Q: The target is a DUF523 domain-containing protein, or possibly one domain of it, with this sequence: MARETVLVSLCAFGVPCRYHGQTHKMGHELFKRKRVAALMERYEVLPLCGEMLGGLPTPRPPCEVVKQDGAIVVHERGGDRVYTQEYFKGARQAVRLCEIYGVKKAYLLKNSPMCGPGYGILARMLEKHGIVVRPL

The starting design is a 75-residue minibinder: MSARSDFRFIVIALVQMLASKERAPEALDYARDFLKERYPDDPQLAAELSQQFAKLAKSVSGDFESQLKILEKLR

The predicted pose of the binder on its target:
Amino acid sequence: MARETVLVSLCAFGVPCRYHGQTHKMGHELFKRKRVAALMERYEVLPLCGEMLGGLPTPRPPCEVVKQDGAIVVHERGGDRVYTQEYFKGARQAVRLCEIYGVKKAYLLKNSPMCGPGYGILARMLEKHGIVVRPL
Amino acid sequence: MSARSDFRFIVIALVQMLASKERAPEALDYARDFLKERYPDDPQLAAELSQQFAKLAKSVSGDFESQLKILEKLR
């Protein structure tokens, strides 16, 4: 029988989803972290990046989640660009993949407007769908 | 663990990068390095899996529905 499948933030594996030019070196170091290695030993891992699934480029501007007129908005930090639609699209696609793979738990990077447990767009949406979110 | 699980992981992780064809070389480099590290005593298997991913990468479109079909087949 197949092992349980869990969602893990793609960036934890050193895939170049954040910065241009930091691909292989960063990937090897993050992959060797004890927590990530333990997850790969115990589970089938579904590695997703909600920002990429939502069509955001790599590299991309830093963003923050705010509440504006009673609505959740994701906008560029220190700028005027709004990325709310891309964040929600990516989160919906990640949730759809979790449903297809039967995911019940997710391990997400802290301090991310997409992944941050307790506030990120993906973290919020996973919890609304009954998926337990844990910090990496 | 198994070669199938490692290949599945690579496809899921890296198909997200292939939304931009310009990033295909980065994805191929990552796959090669990952598989070499996973199979240090079986370089032929690592090379075979890298080749399988390279062939897949040529056929992947950047649109989510096409990627989803590939991911559903790997389930």

Where do they meet?

A: The binder's first helix lies along the target's strand from Glu44 to Leu48 and reaches toward its Val15, Pro16, Met52 and Leu53. The second helix touches the target near Phe13, and the fourth covers the target's Leu97, Ile100 and Tyr101. All structures and binding outcomes here are computed predictions, not measurements.

Q: What consequence does S20A have for binding?

A: Predicted binding is essentially unchanged. At position 20, in the binder's first helix, neither serine nor alanine makes steady contact with the target. The starting design remains the current lead.

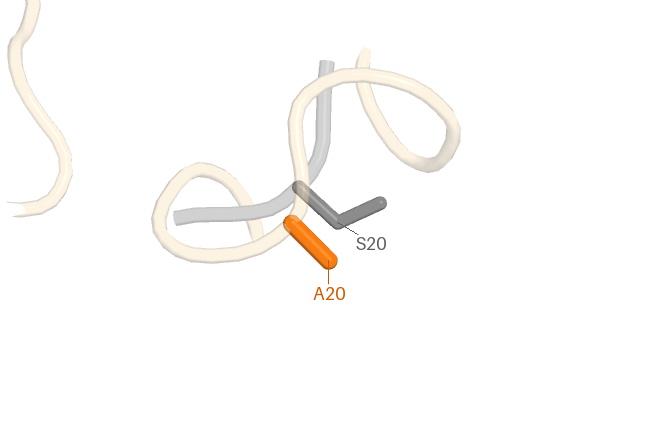
S20A, with no target residue near enough to draw; close-ups show old side chains in gray, new ones in orange and target residues in blue. Dashes in these pictures mark polar contacts in a single prediction; only those that persist from model to model count as bonds in the text.

Q: How does binding shift, if at all, with R23S?

A: It doesn't shift appreciably in the prediction. The binder's loop residue Arg23 hydrogen-bonds to the backbone of target Pro16 and rests against that proline and Thr58. Serine loses these contacts, which suggests they contribute little. The replacement is not kept.

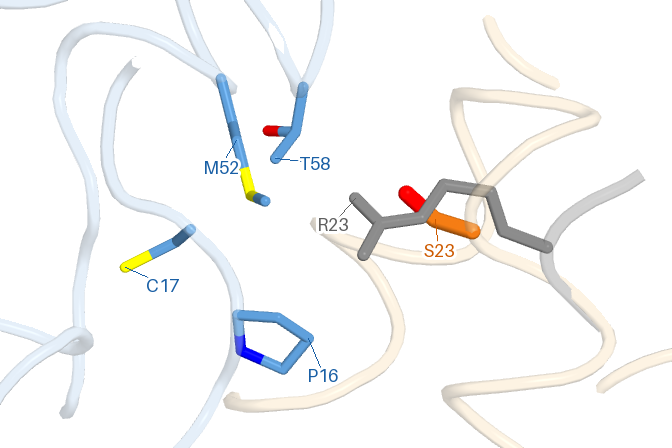
R23S beside the target's Pro16, Cys17, Met52 and Thr58.

Q: If we introduce E22M, should we expect the binder to improve?

A: Yes, improvement is expected. Glu22, in the same binder loop, has no steady partner, whereas methionine lies against the target's Pro16 and Thr58. A flexible, nonpolar chain plausibly suits the proline ring better than a charged one does. Some neighboring contacts are lost, but binder Ser20 now touches target Met52 and hydrogen-bonds to the backbone of Leu56. This design becomes the current lead.

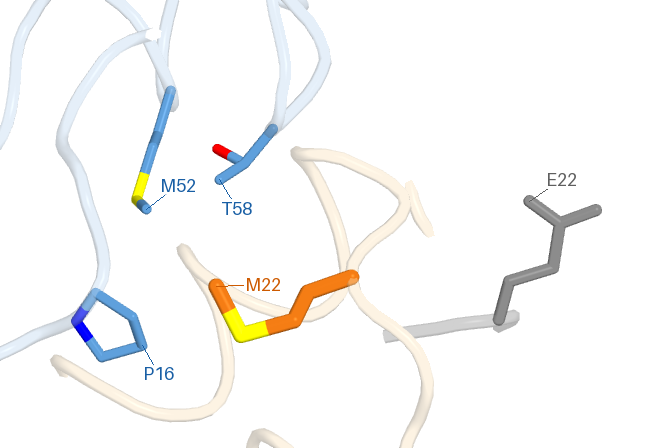
E22M near the target's Pro16, Met52 and Thr58, with the old binder overlaid on the new pose.

Q: What does E72Q do to binding?

A: Nothing of note is predicted. Glu72, in the binder's fourth helix, leans on target Ile100, while glutamine only grazes it. Neither the charge nor the closer contact seems important, and the lead stays as it is.

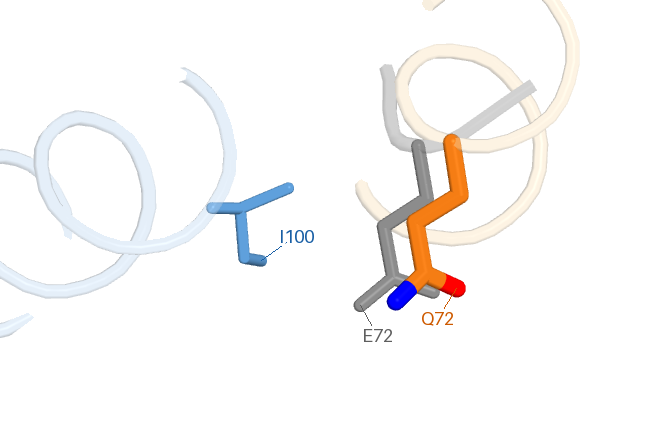
E72Q next to the target's Ile100.

Q: Which way, if any, does binding move with F9Y?

A: Predicted binding drops sharply. Phe9, in the binder's first helix, sits among the target's Phe13, Met40, Val45 and Pro47. Tyrosine keeps Phe13 and Pro47 but loses the other two. Its hydroxyl is probably a poor fit for this nonpolar pocket, where burial would cost it hydrogen bonds to water. Phe9 stays.

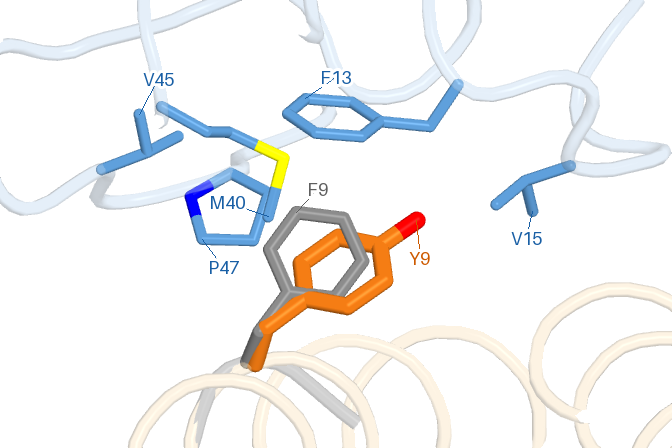
F9Y among the target's Phe13, Val15, Met40, Val45 and Pro47.

Q: Should we expect an improvement from Q16A+L74K?

A: No, expect a steep decline, with no reliable placement of the binder. In the lead's first helix, Gln16 nestles among the target's Leu10, Leu48, Met52 and Leu53 and hydrogen-bonds to the backbone of Pro47 and Cys49. Alanine cannot make those side-chain bonds. Leu74, in the fourth helix, only brushes target Tyr101. Losing the glutamine looks the likelier cause, but the pair cannot be separated, and neither is kept.

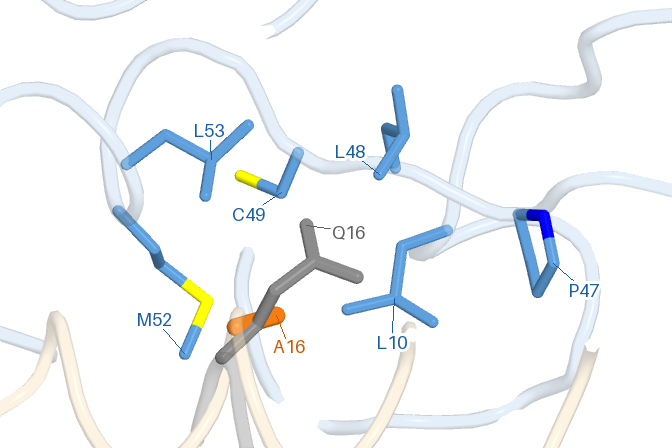
Q16A among the target's Leu10, Pro47, Leu48, Cys49, Met52 and Leu53.

Q: What is the consequence of M17Y+S20A?

A: Predicted binding becomes much weaker, and the pose is too uncertain to interpret. In the lead, binder Met17 touches the target's Val15 and Met52, while Ser20 touches Met52 and hydrogen-bonds with Leu56 and Thr58. The pair adds a bulky ring and removes a hydroxyl on the same helix, but this design cannot show whether one change or their combination is responsible. The lead is unchanged.

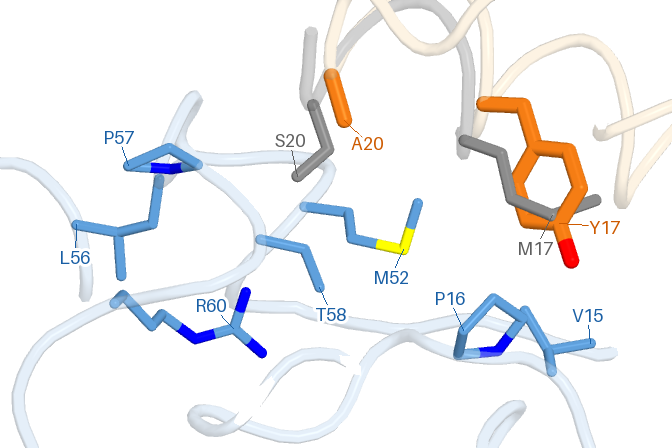
M17Y+S20A beside the target's Val15, Pro16, Met52 and Leu56 to Thr58.

Q: Does binding shift with E37K?

A: The prediction barely moves. Neither glutamate nor lysine at this position in the binder's second helix holds a steady target contact, which may be why reversing the charge matters so little. Glu37 stays.

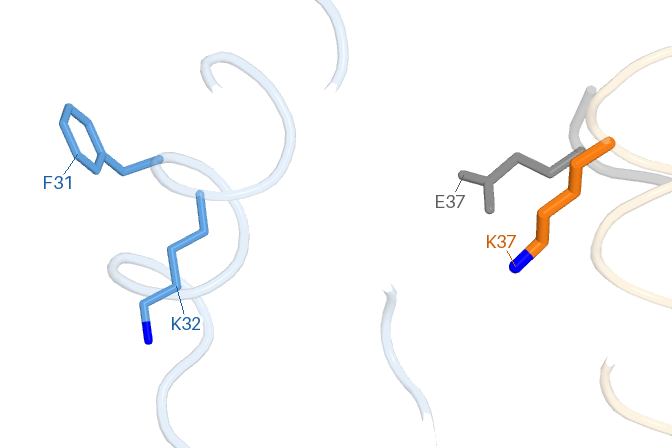
E37K near the target's Phe31 and Lys32.

Q: If we introduce F34L+R38A, should the binder improve?

A: No, a large decline is expected, and the binder has no dependable predicted position. Phe34 and Arg38, both in its second helix, only skim target Met40 in the lead, so their contacts hardly explain the loss. They may support the binder's own fold, but neither replacement can be blamed alone. Both are discarded.

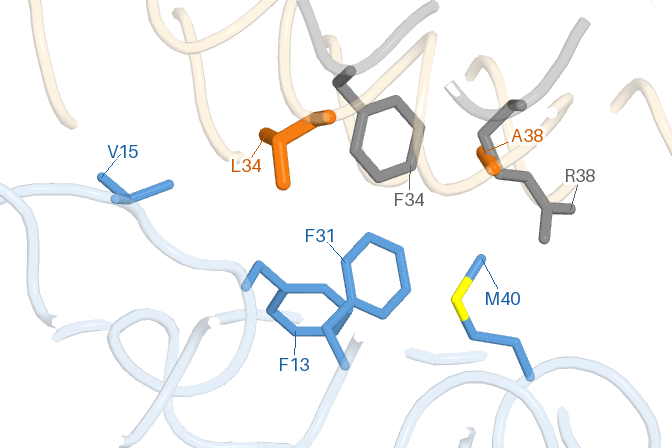
F34L+R38A near the target's Phe13, Val15, Phe31 and Met40.

Q: What effect does R38Y have?

A: Predicted binding becomes weaker. The binder's arginine lightly touches target Met40, and tyrosine makes an equally faint contact with target Arg33 instead. Binder Tyr30 loses touch with target Gly14, while binder Leu68 gains target Arg96. These small changes offer no clear cause. Arg38 stays.

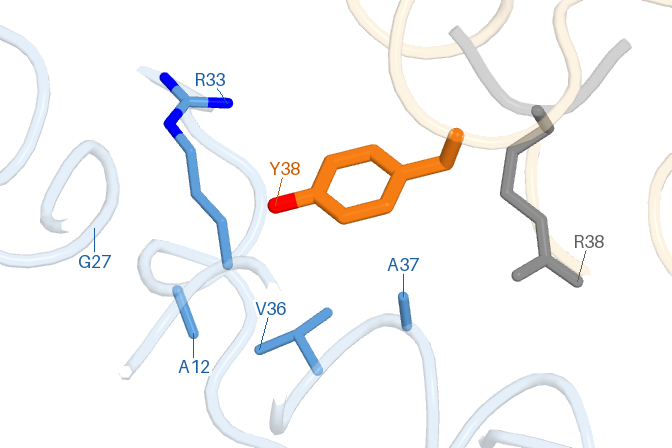
R38Y near the target's Arg33, Val36 and Ala37, with the old binder overlaid on the new pose.

Q: How does binding shift, if at all, with Q16N?

A: It shifts upward in the prediction. Asparagine keeps the glutamine's hydrogen bonds to the backbone of target Pro47 and Cys49, along with the same nonpolar neighbors. The amide is one carbon closer to the binder's helix, which may let the surfaces settle together better. Binder Ser20 loses its bonds to the backbone of target Thr58, but binder Ala19, Phe64 and Glu65 gain the target's Leu53, Leu97 and Arg96 respectively, the last through a salt bridge. The current lead now carries E22M+Q16N.

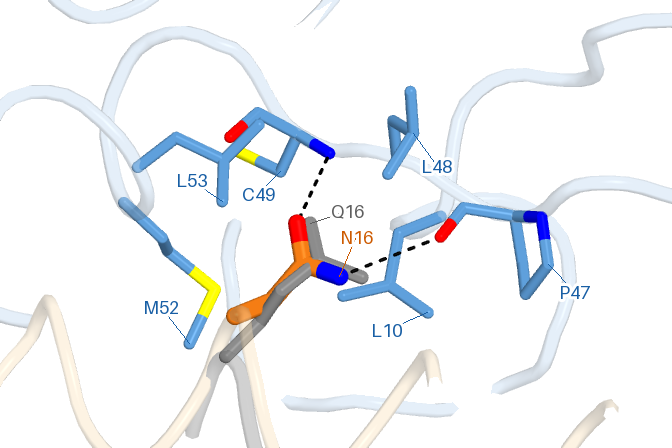
Q16N among the target's Leu10, Pro47, Leu48, Cys49, Met52 and Leu53.

Q: On this lead, should we expect S20A to help?

A: No, expect no meaningful change. Alanine keeps the contact with target Met52 and gives up the hydrogen bond to the backbone of Leu56. That bond appears dispensable here, though the lead retains serine.

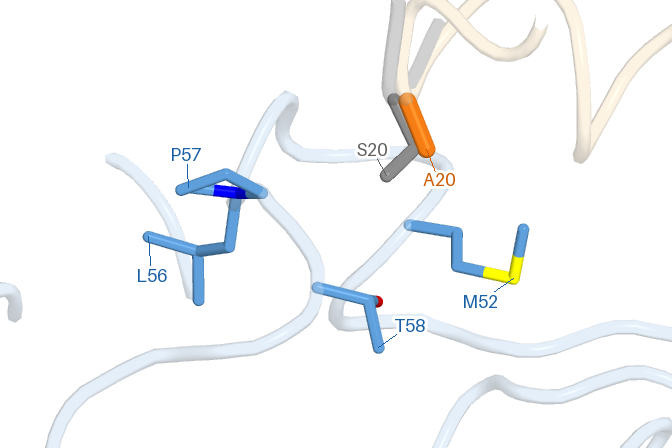
S20A beside the target's Met52, Leu56, Pro57 and Thr58.

Q: What consequence does L71A have?

A: Predicted binding becomes far weaker. At this position in the binder's fourth helix, both residues touch target Tyr101 and bond to it through their backbone. The losses appear elsewhere: binder Ser20 and Tyr30 lose hydrogen bonds to the target's Leu56 and Phe13, and binder Phe34 leaves target Met40. Leucine's bulk may therefore help hold the binder's helices in position. Leu71 stays.

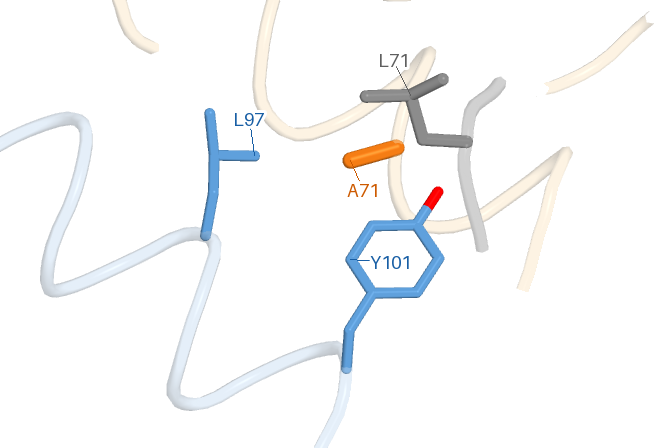
L71A next to the target's Leu97 and Tyr101.

Q: Is there any shift with A24K?

A: Predicted binding falls a long way. Neither residue at this position in the binder's second helix steadily touches the target, and the only interface change is a new contact between binder Leu71 and target Leu97. The contacts do not explain the drop. Ala24 stays.

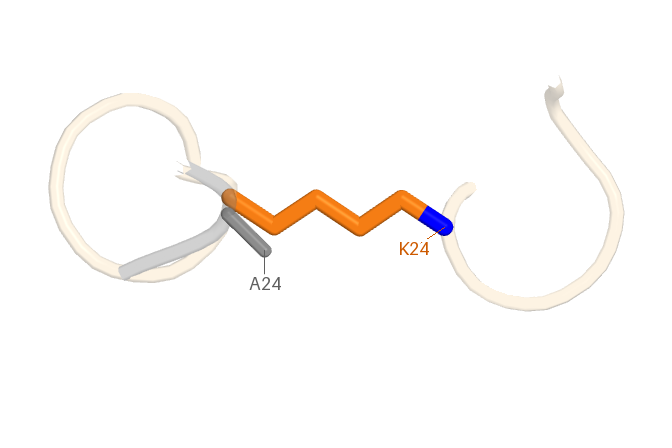
A24K, with no target residue near enough to draw.

Q: If we introduce A19N+S20A, should we expect improvement?

A: Yes, improvement is expected. In the binder's first helix, Asn19 touches target Leu53 as alanine does, and Ala20 keeps target Met52 while losing the bond to Leu56. Since S20A alone makes little difference on the same lead, the gain points to Asn19, either by itself or together with Ala20. No new contact accounts for it. Both replacements enter the current lead.

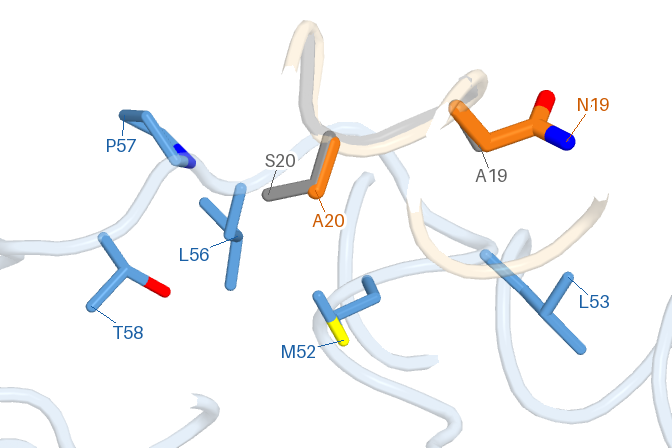
A19N+S20A beside the target's Met52, Leu53 and Leu56 to Thr58.

Q: What does M17Y do to binding on this lead?

A: Predicted binding is about the same. Tyrosine keeps methionine's contact with target Val15 and adds Met52. Binder Ala20 and Arg23 gain hydrogen bonds to the backbone of the target's Met52 and Pro16, while binder Asn16 loses target Leu53. Tyr17 with Ala20 fares badly in the earlier design, so tolerance for this pair seems to depend on nearby residues, now Asn16 and Asn19. Met17 stays.

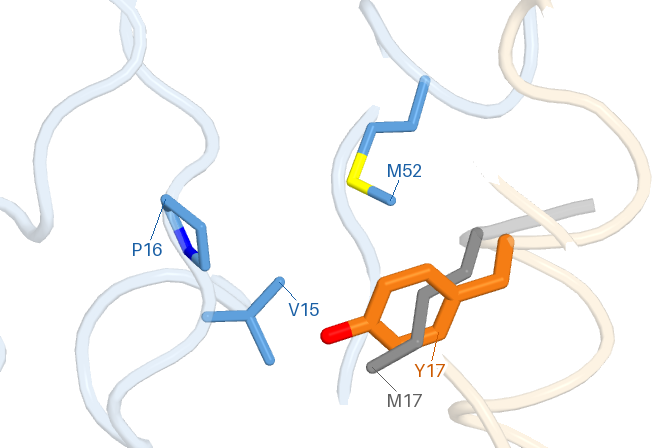
M17Y beside the target's Val15, Pro16 and Met52.

Q: How does binding shift, if at all, with L56T?

A: No real shift is predicted. The binder's Leu56 lies in its third helix, and neither it nor threonine has a steady target partner. The lead is unchanged.

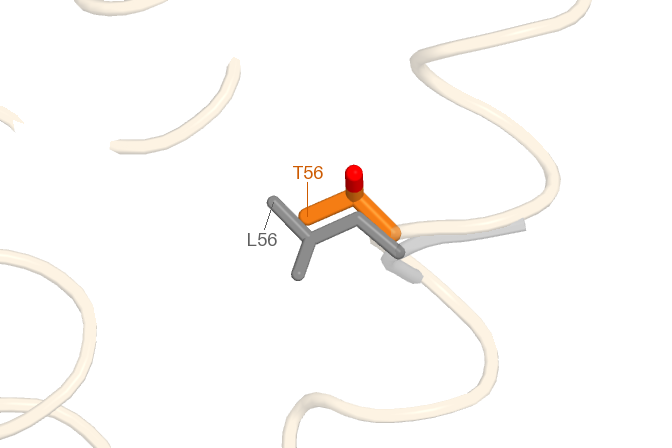
L56T, with no target residue near enough to draw.

Q: Which design is best overall?

A: The one carrying Q16N+A19N+S20A+E22M, which is predicted to bind far better than the start and has a confidently modelled interface. Its sequence is: MSARSDFRFIVIALVNMLNAKMRAPEALDYARDFLKERYPDDPQLAAELSQQFAKLAKSVSGDFESQLKILEKLR

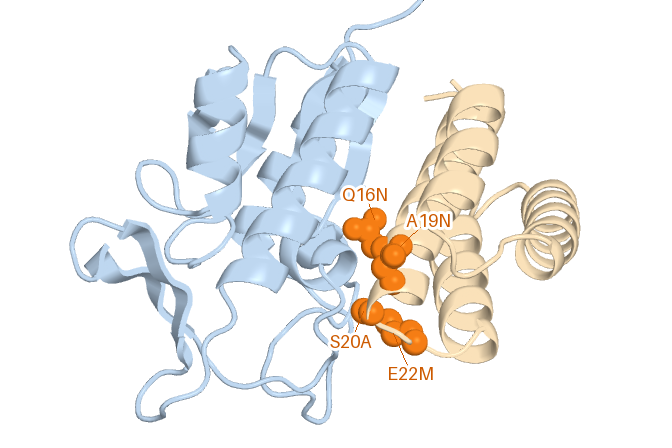
The final complex, with the target in pale blue, the binder in pale orange and side chains that differ from the start as orange spheres.

Q: What does this target want from a binder?

A: The predictions favor a first helix that combines nonpolar packing with a well-placed amide. Binder position 9 prefers phenylalanine to tyrosine in the pocket formed by the target's Phe13, Met40, Val45 and Pro47. Position 16 favors asparagine over glutamine, bonding to the backbone of target Pro47 and Cys49. Asn19 with Ala20 does well against the target's Leu53 and Met52, as does methionine at binder position 22 against target Pro16.

The fourth helix covers the target's Leu97, Ile100 and Tyr101 with Phe64, Leu68 and Leu71, and position 71 needs more bulk than alanine offers. Salt bridges from binder Arg8, Glu37 and Glu65 to target Glu44, Arg33 and Arg96 complete the modelled interface, though their value is unestablished.

Besides F9Y and L71A, the predictions argue against A24K, R38Y and the pairs Q16A+L74K and F34L+R38A, and they suggest caution with tyrosine at position 17. A residue with little target contact is not necessarily free to change, and an extra contact does not guarantee stronger predicted binding.